Scientist: What surface of the target does this binder cover?

Colleague: A mostly helical face of a bacterial GIY-YIG domain-containing protein, where two tryptophans sit among charged side chains.

Scientist: Here is the target: MKQPCVYLLASGFHGTLYLGVTTDLIRRIDQHKRNLVAGFTRRYHVHTLVWYEQHPTLDSAIPREKALKQWKRAWKIELIEQNNPRWLDLYPGLL

The binder is an antibody Fv, starting as: VH: QVQLVQSGAEVKKPGSSVKVSCKASGGTSSIKEFHWVRQAPGQGLEWIGRIDANDGDTNYNQKFKGRATITADKSTSTAYMELSSLRSEDTAVYYCARPSLSLQEQLAYWGQGTLVTVSS VL: QIQLTQSPSSLSASVGDRVTITCSASSSDGLLYWYQQKPGKAPKAWIYYGSGLESGVPSRFSGSGSGTDYTLTISSLQPEDFATYYCQQYDDNIFTFGGGTKVEIK

How should I read the results?

Colleague: Every structure and every effect on binding is a computational prediction, with nothing measured. Binder residues carry HC or LC for the heavy or light chain, and unlabelled residues are the target's. Numbering runs sequentially along each chain.

Scientist: In the first round, does HC Q104F, in CDR-H3, show enhanced affinity over the start?

Colleague: No, predicted affinity is comparable, so the start stays. Glutamine lies against W71 and W75, and phenylalanine keeps both while reaching E78. Among other shifts, HC S30 loses its hydrogen bonds to E78, which may offset the added contact.

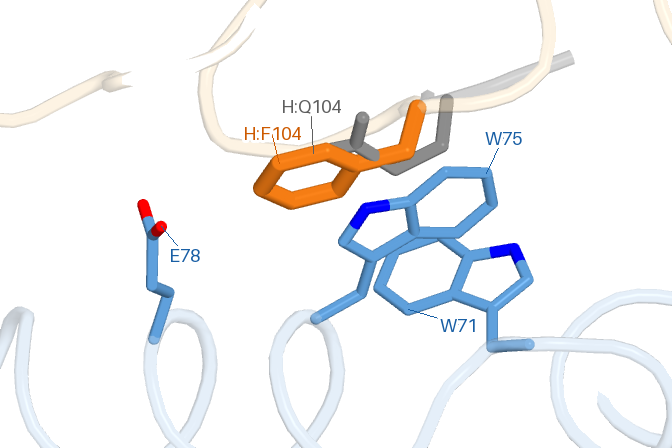
HC Q104F beside W71, W75 and E78, with the old side chain gray, the new one orange and target residues blue. Each close-up shows one of several predicted models, with close polar atoms joined by dashes; the text follows the consensus of the predictions, so the two can differ.

Scientist: Consider HC S30K/L101N, in CDR-H1 and CDR-H3. Does it raise, lower or preserve binding?

Colleague: It lowers predicted binding sharply and is dropped. HC S30 normally hydrogen-bonds to E78, while HC L101 rests against E78 and Q82. The variant cannot be placed reliably, so its contacts are unknown and neither mutation can be singled out.

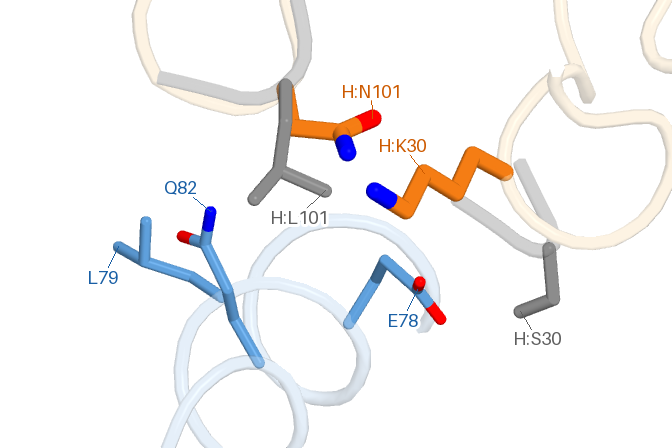
HC S30K/L101N laid onto the earlier pose, near E78, L79 and Q82.

Scientist: Would HC Q104V/LC Y90L, in the two CDR3 loops, help or hurt?

Colleague: Hurt, by the prediction, so the start remains. Valine still meets both tryptophans, but LC Y90's faint contact with Q70 and W75 gives way to a leucine with no consistent partner. Either mutation could be responsible.

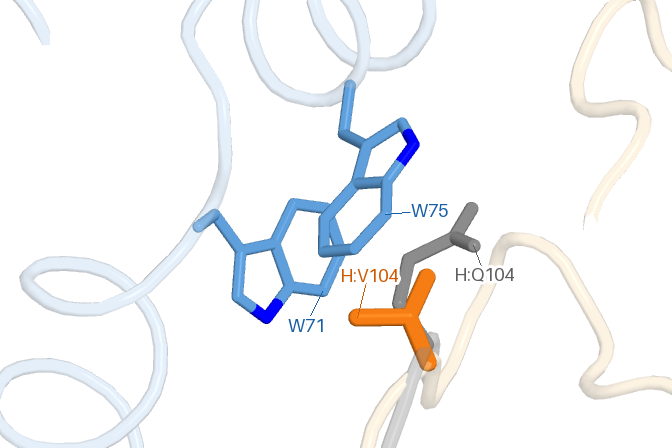
HC Q104V beside W71 and W75.

Scientist: Does HC L101P, in CDR-H3, show enhanced affinity?

Colleague: Yes, predicted affinity is enhanced, making this the best design so far. Leucine's packing against E78 and Q82 goes, and proline only brushes W71 and E78, while LC Y90 settles against Q70. The contacts at the mutated position don't explain the gain.

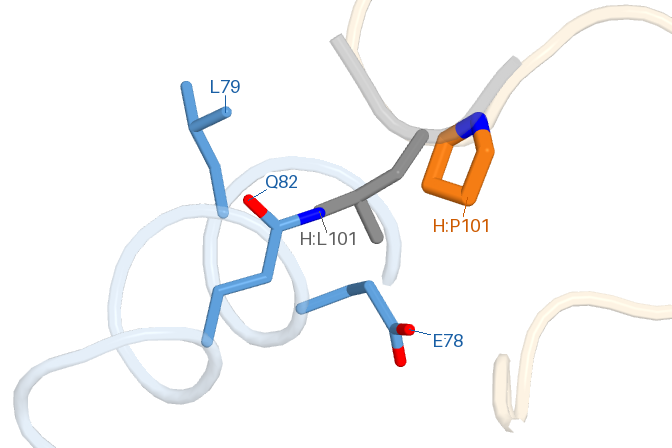
HC L101P beside E78, L79 and Q82.

Scientist: Consider HC E105D/LC L31Y, in CDR-H3 and CDR-L1. What happens to binding?

Colleague: It is predicted to fall steeply, so neither is kept. Aspartate retains glutamate's hydrogen bond to W71 but, one carbon shorter, no longer lies against it. Tyrosine covers P63, K66 and A67 as leucine does. The lost packing may matter, though the bulkier tyrosine could contribute.

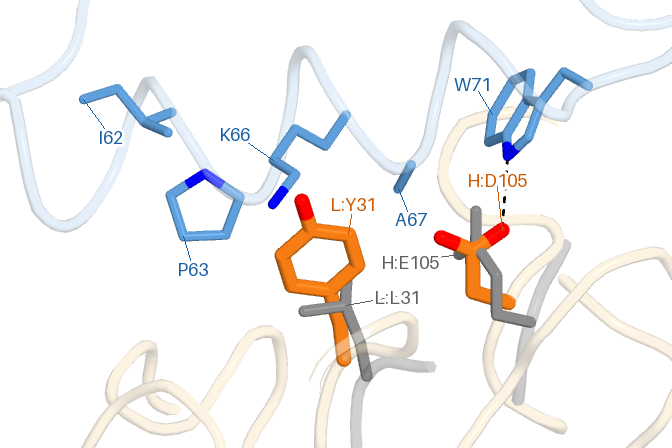
HC E105D/LC L31Y with I62, P63, K66, A67 and W71.

Scientist: Would HC L103I, in CDR-H3, help or hurt?

Colleague: Neither, really, in the prediction, so leucine stays. Both isomers only graze R64 and W71. HC D55 picks up a salt bridge to K72 and HC E105 meets A67, without evident benefit.

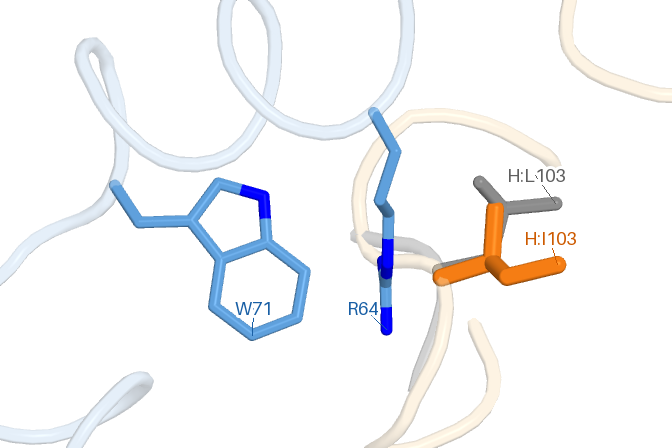
HC L103I near R64 and W71.

Scientist: Does HC E105Y/LC Y49W, in CDR-H3 and CDR-L2, enhance affinity over the best design so far?

Colleague: No, expected affinity is greatly diminished, and the pair is discarded. HC E105 hydrogen-bonds to W71, and LC Y49 hydrogen-bonds to R64 while lying across P63, R64 and A67. Larger aromatics may not fit, but there is no trustworthy pose to show it.

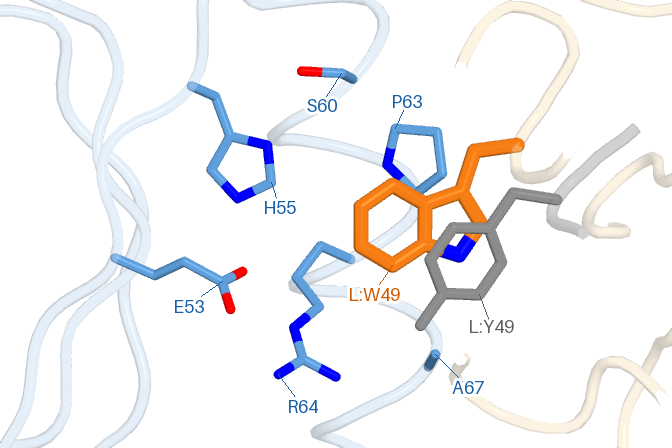
LC Y49W with E53, H55, S60, P63, R64 and A67.

Scientist: Consider HC E105I alone. Does it raise, lower or preserve binding?

Colleague: It lowers computed binding greatly, so glutamate stays. Isoleucine cannot make the side-chain hydrogen bond to W71 and hardly reaches it. Together with the aspartate and tyrosine variants, this suggests a need for both glutamate's reach and its polar tip.

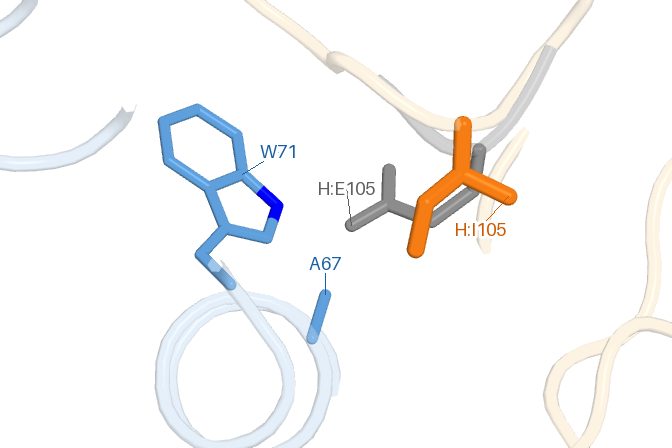
HC E105I beside A67 and W71.

Scientist: Would HC S29H/P101R, in CDR-H1 and CDR-H3, help or hurt?

Colleague: Neither, as modelled, and it isn't carried forward. Histidine trades serine's hydrogen bond to E78 for packing. Arginine, unlike proline, lies along E78 and Q82 and forms a salt bridge with E78. The effects could cancel, or both could be small.

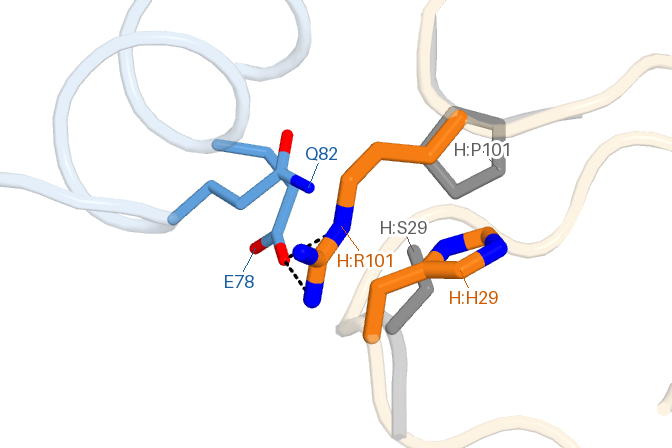
HC S29H/P101R beside E78 and Q82.

Scientist: Does LC G30E, in CDR-L1, show enhanced affinity?

Colleague: No, predicted affinity is comparable, so glycine remains. Glycine just skims K66, whereas glutamate forms salt bridges with R27 and R28 and a hydrogen bond to Q31. The binder sits differently here, so these are not simple additions to the old interface.

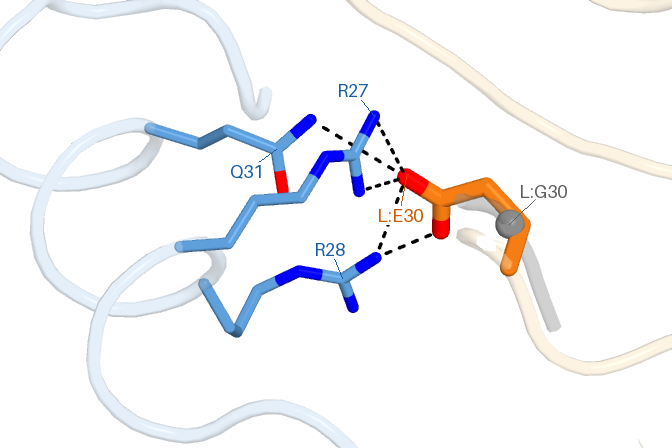
LC G30E near R27, R28 and Q31, with the old binder laid onto the new pose.

Scientist: Consider HC R50S/P101N, in CDR-H2 and CDR-H3. Which way does binding go?

Colleague: Far down, by the prediction, so both are dropped. HC R50 holds a positive charge near K72, and HC P101 lightly touches W71 and E78. Removing a repulsion sounds useful, yet no dependable pose emerges. HC N101 appears in both pairs that alter this position and fare badly, but is never tested alone.

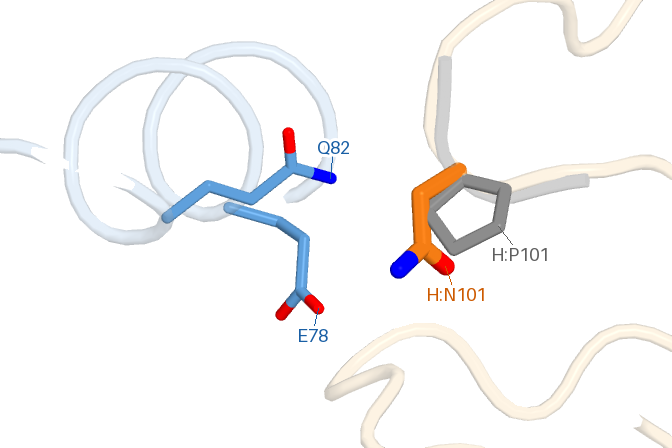
HC P101N laid onto the earlier pose, near E78 and Q82.

Scientist: Would HC D52Q, in CDR-H2, help or hurt?

Colleague: It is predicted to hurt badly, so aspartate stays. Aspartate forms a salt bridge with K72, which neutral glutamine cannot do, and the variant's placement is uncertain. That charge pair is probably an anchor.

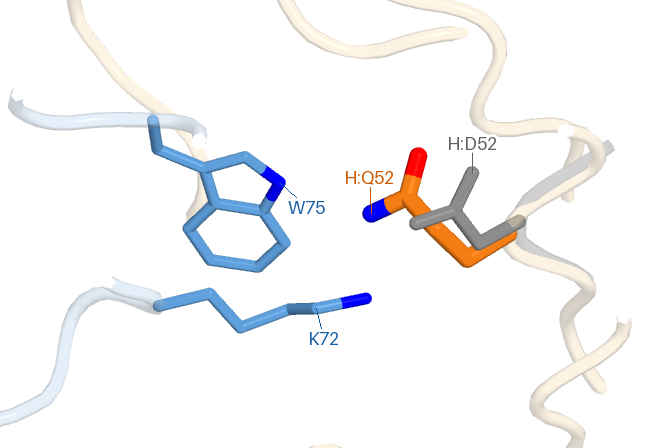
HC D52Q laid onto the earlier pose, near K72 and W75.

Scientist: Does HC P101I enhance affinity?

Colleague: No, computed affinity is comparable, and proline is kept. Isoleucine replaces proline's light touch with packing against E78 and Q82, but the light chain loses backbone hydrogen bonds involving K66 and Q70, plus LC Y90's packing against Q70. Gains and losses may balance.

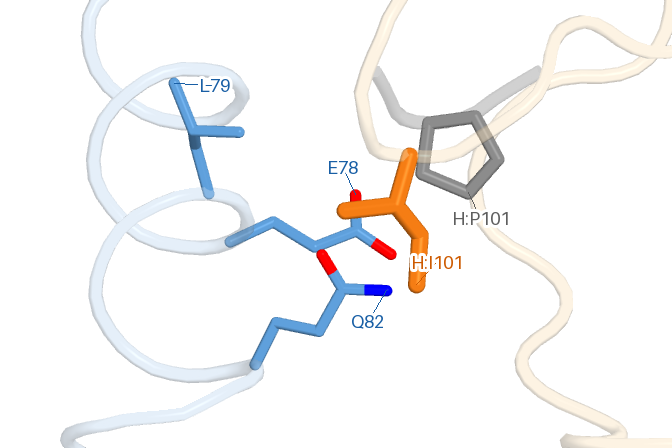
HC P101I beside E78, L79 and Q82.

Scientist: Consider HC E33L/D57E, in CDR-H1 and CDR-H2. Does it raise, lower or preserve binding?

Colleague: It raises predicted binding and becomes the best design so far. HC L33 gives up glutamate's salt bridge to K72 but stays against W75. HC E57 keeps aspartate's bridge to K72, HC D55 gains one, and HC R50's charge is no longer close by, though some light-chain packing is lost. Leucine may suit the tryptophan while other acids satisfy the lysine, but the two mutations' effects cannot be separated.

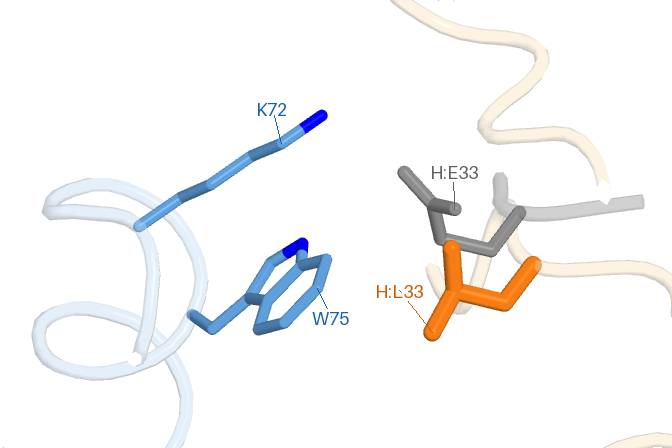
HC E33L beside K72 and W75.

Scientist: Would HC Q104L, in CDR-H3, help or hurt?

Colleague: Help, according to the prediction, and it is kept. Leucine meets W71 and W75 as glutamine does, but with a wholly nonpolar side chain. The light chain also gains contacts with R64, E53 and D59. Since phenylalanine and the valine pair bring no gain, shape may matter alongside hydrophobicity, although those variants are built on the starting design.

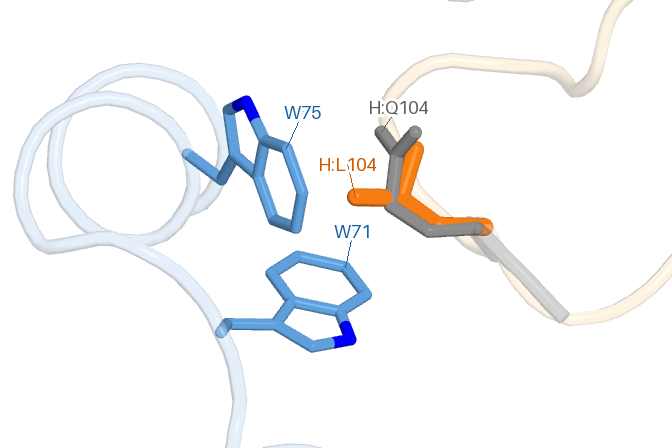
HC Q104L beside W71 and W75.

Scientist: Which design is best overall?

Colleague: The one carrying HC E33L/D57E/L101P/Q104L, with the light chain unchanged. It is predicted to bind far better than the start, and its interface is modelled with confidence. Its sequence is: VH: QVQLVQSGAEVKKPGSSVKVSCKASGGTSSIKLFHWVRQAPGQGLEWIGRIDANDGETNYNQKFKGRATITADKSTSTAYMELSSLRSEDTAVYYCARPSPSLLEQLAYWGQGTLVTVSS VL: QIQLTQSPSSLSASVGDRVTITCSASSSDGLLYWYQQKPGKAPKAWIYYGSGLESGVPSRFSGSGSGTDYTLTISSLQPEDFATYYCQQYDDNIFTFGGGTKVEIK

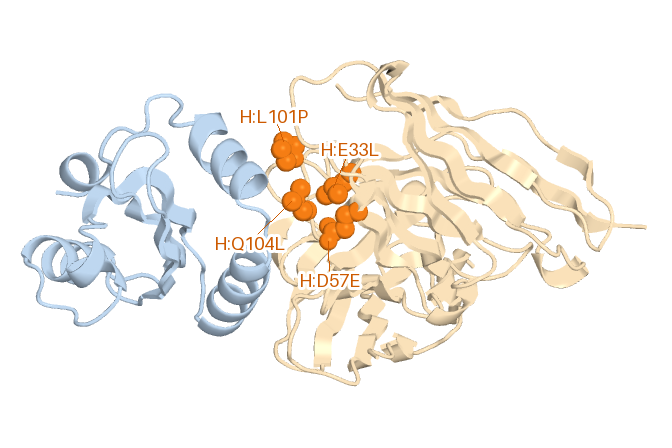
The whole final complex, target pale blue and binder pale orange, with side chains that differ from the start as orange spheres.

Scientist: So what does this target want from a binder?

Colleague: The predictions favor nonpolar cover for its tryptophans, with acids nearby for its basic residues. HC L104 lies against W71 and W75, and HC L33 against W75. HC D52 pairs with K72, joined by HC D55 and HC E57. Glutamate at HC 105 both hydrogen-bonds to W71 and rests against it, and in the final design it also bridges to R64.

Around that center, the small polar HC S29 and HC S30 hydrogen-bond to E78, LC Y49 offers a ring and a hydroxyl to R64 and E53, and LC D29 and LC D91 pair with K66. At HC 101, proline is favored over leucine, with isoleucine about level with proline.

The predictions argue against neutralizing HC D52 or replacing HC E105 and, less certainly, against asparagine at HC 101 or bulkier rings at LC 31 and LC 49. Extra contacts alone are no sign of stronger predicted binding, since a gain at one position can come with losses elsewhere.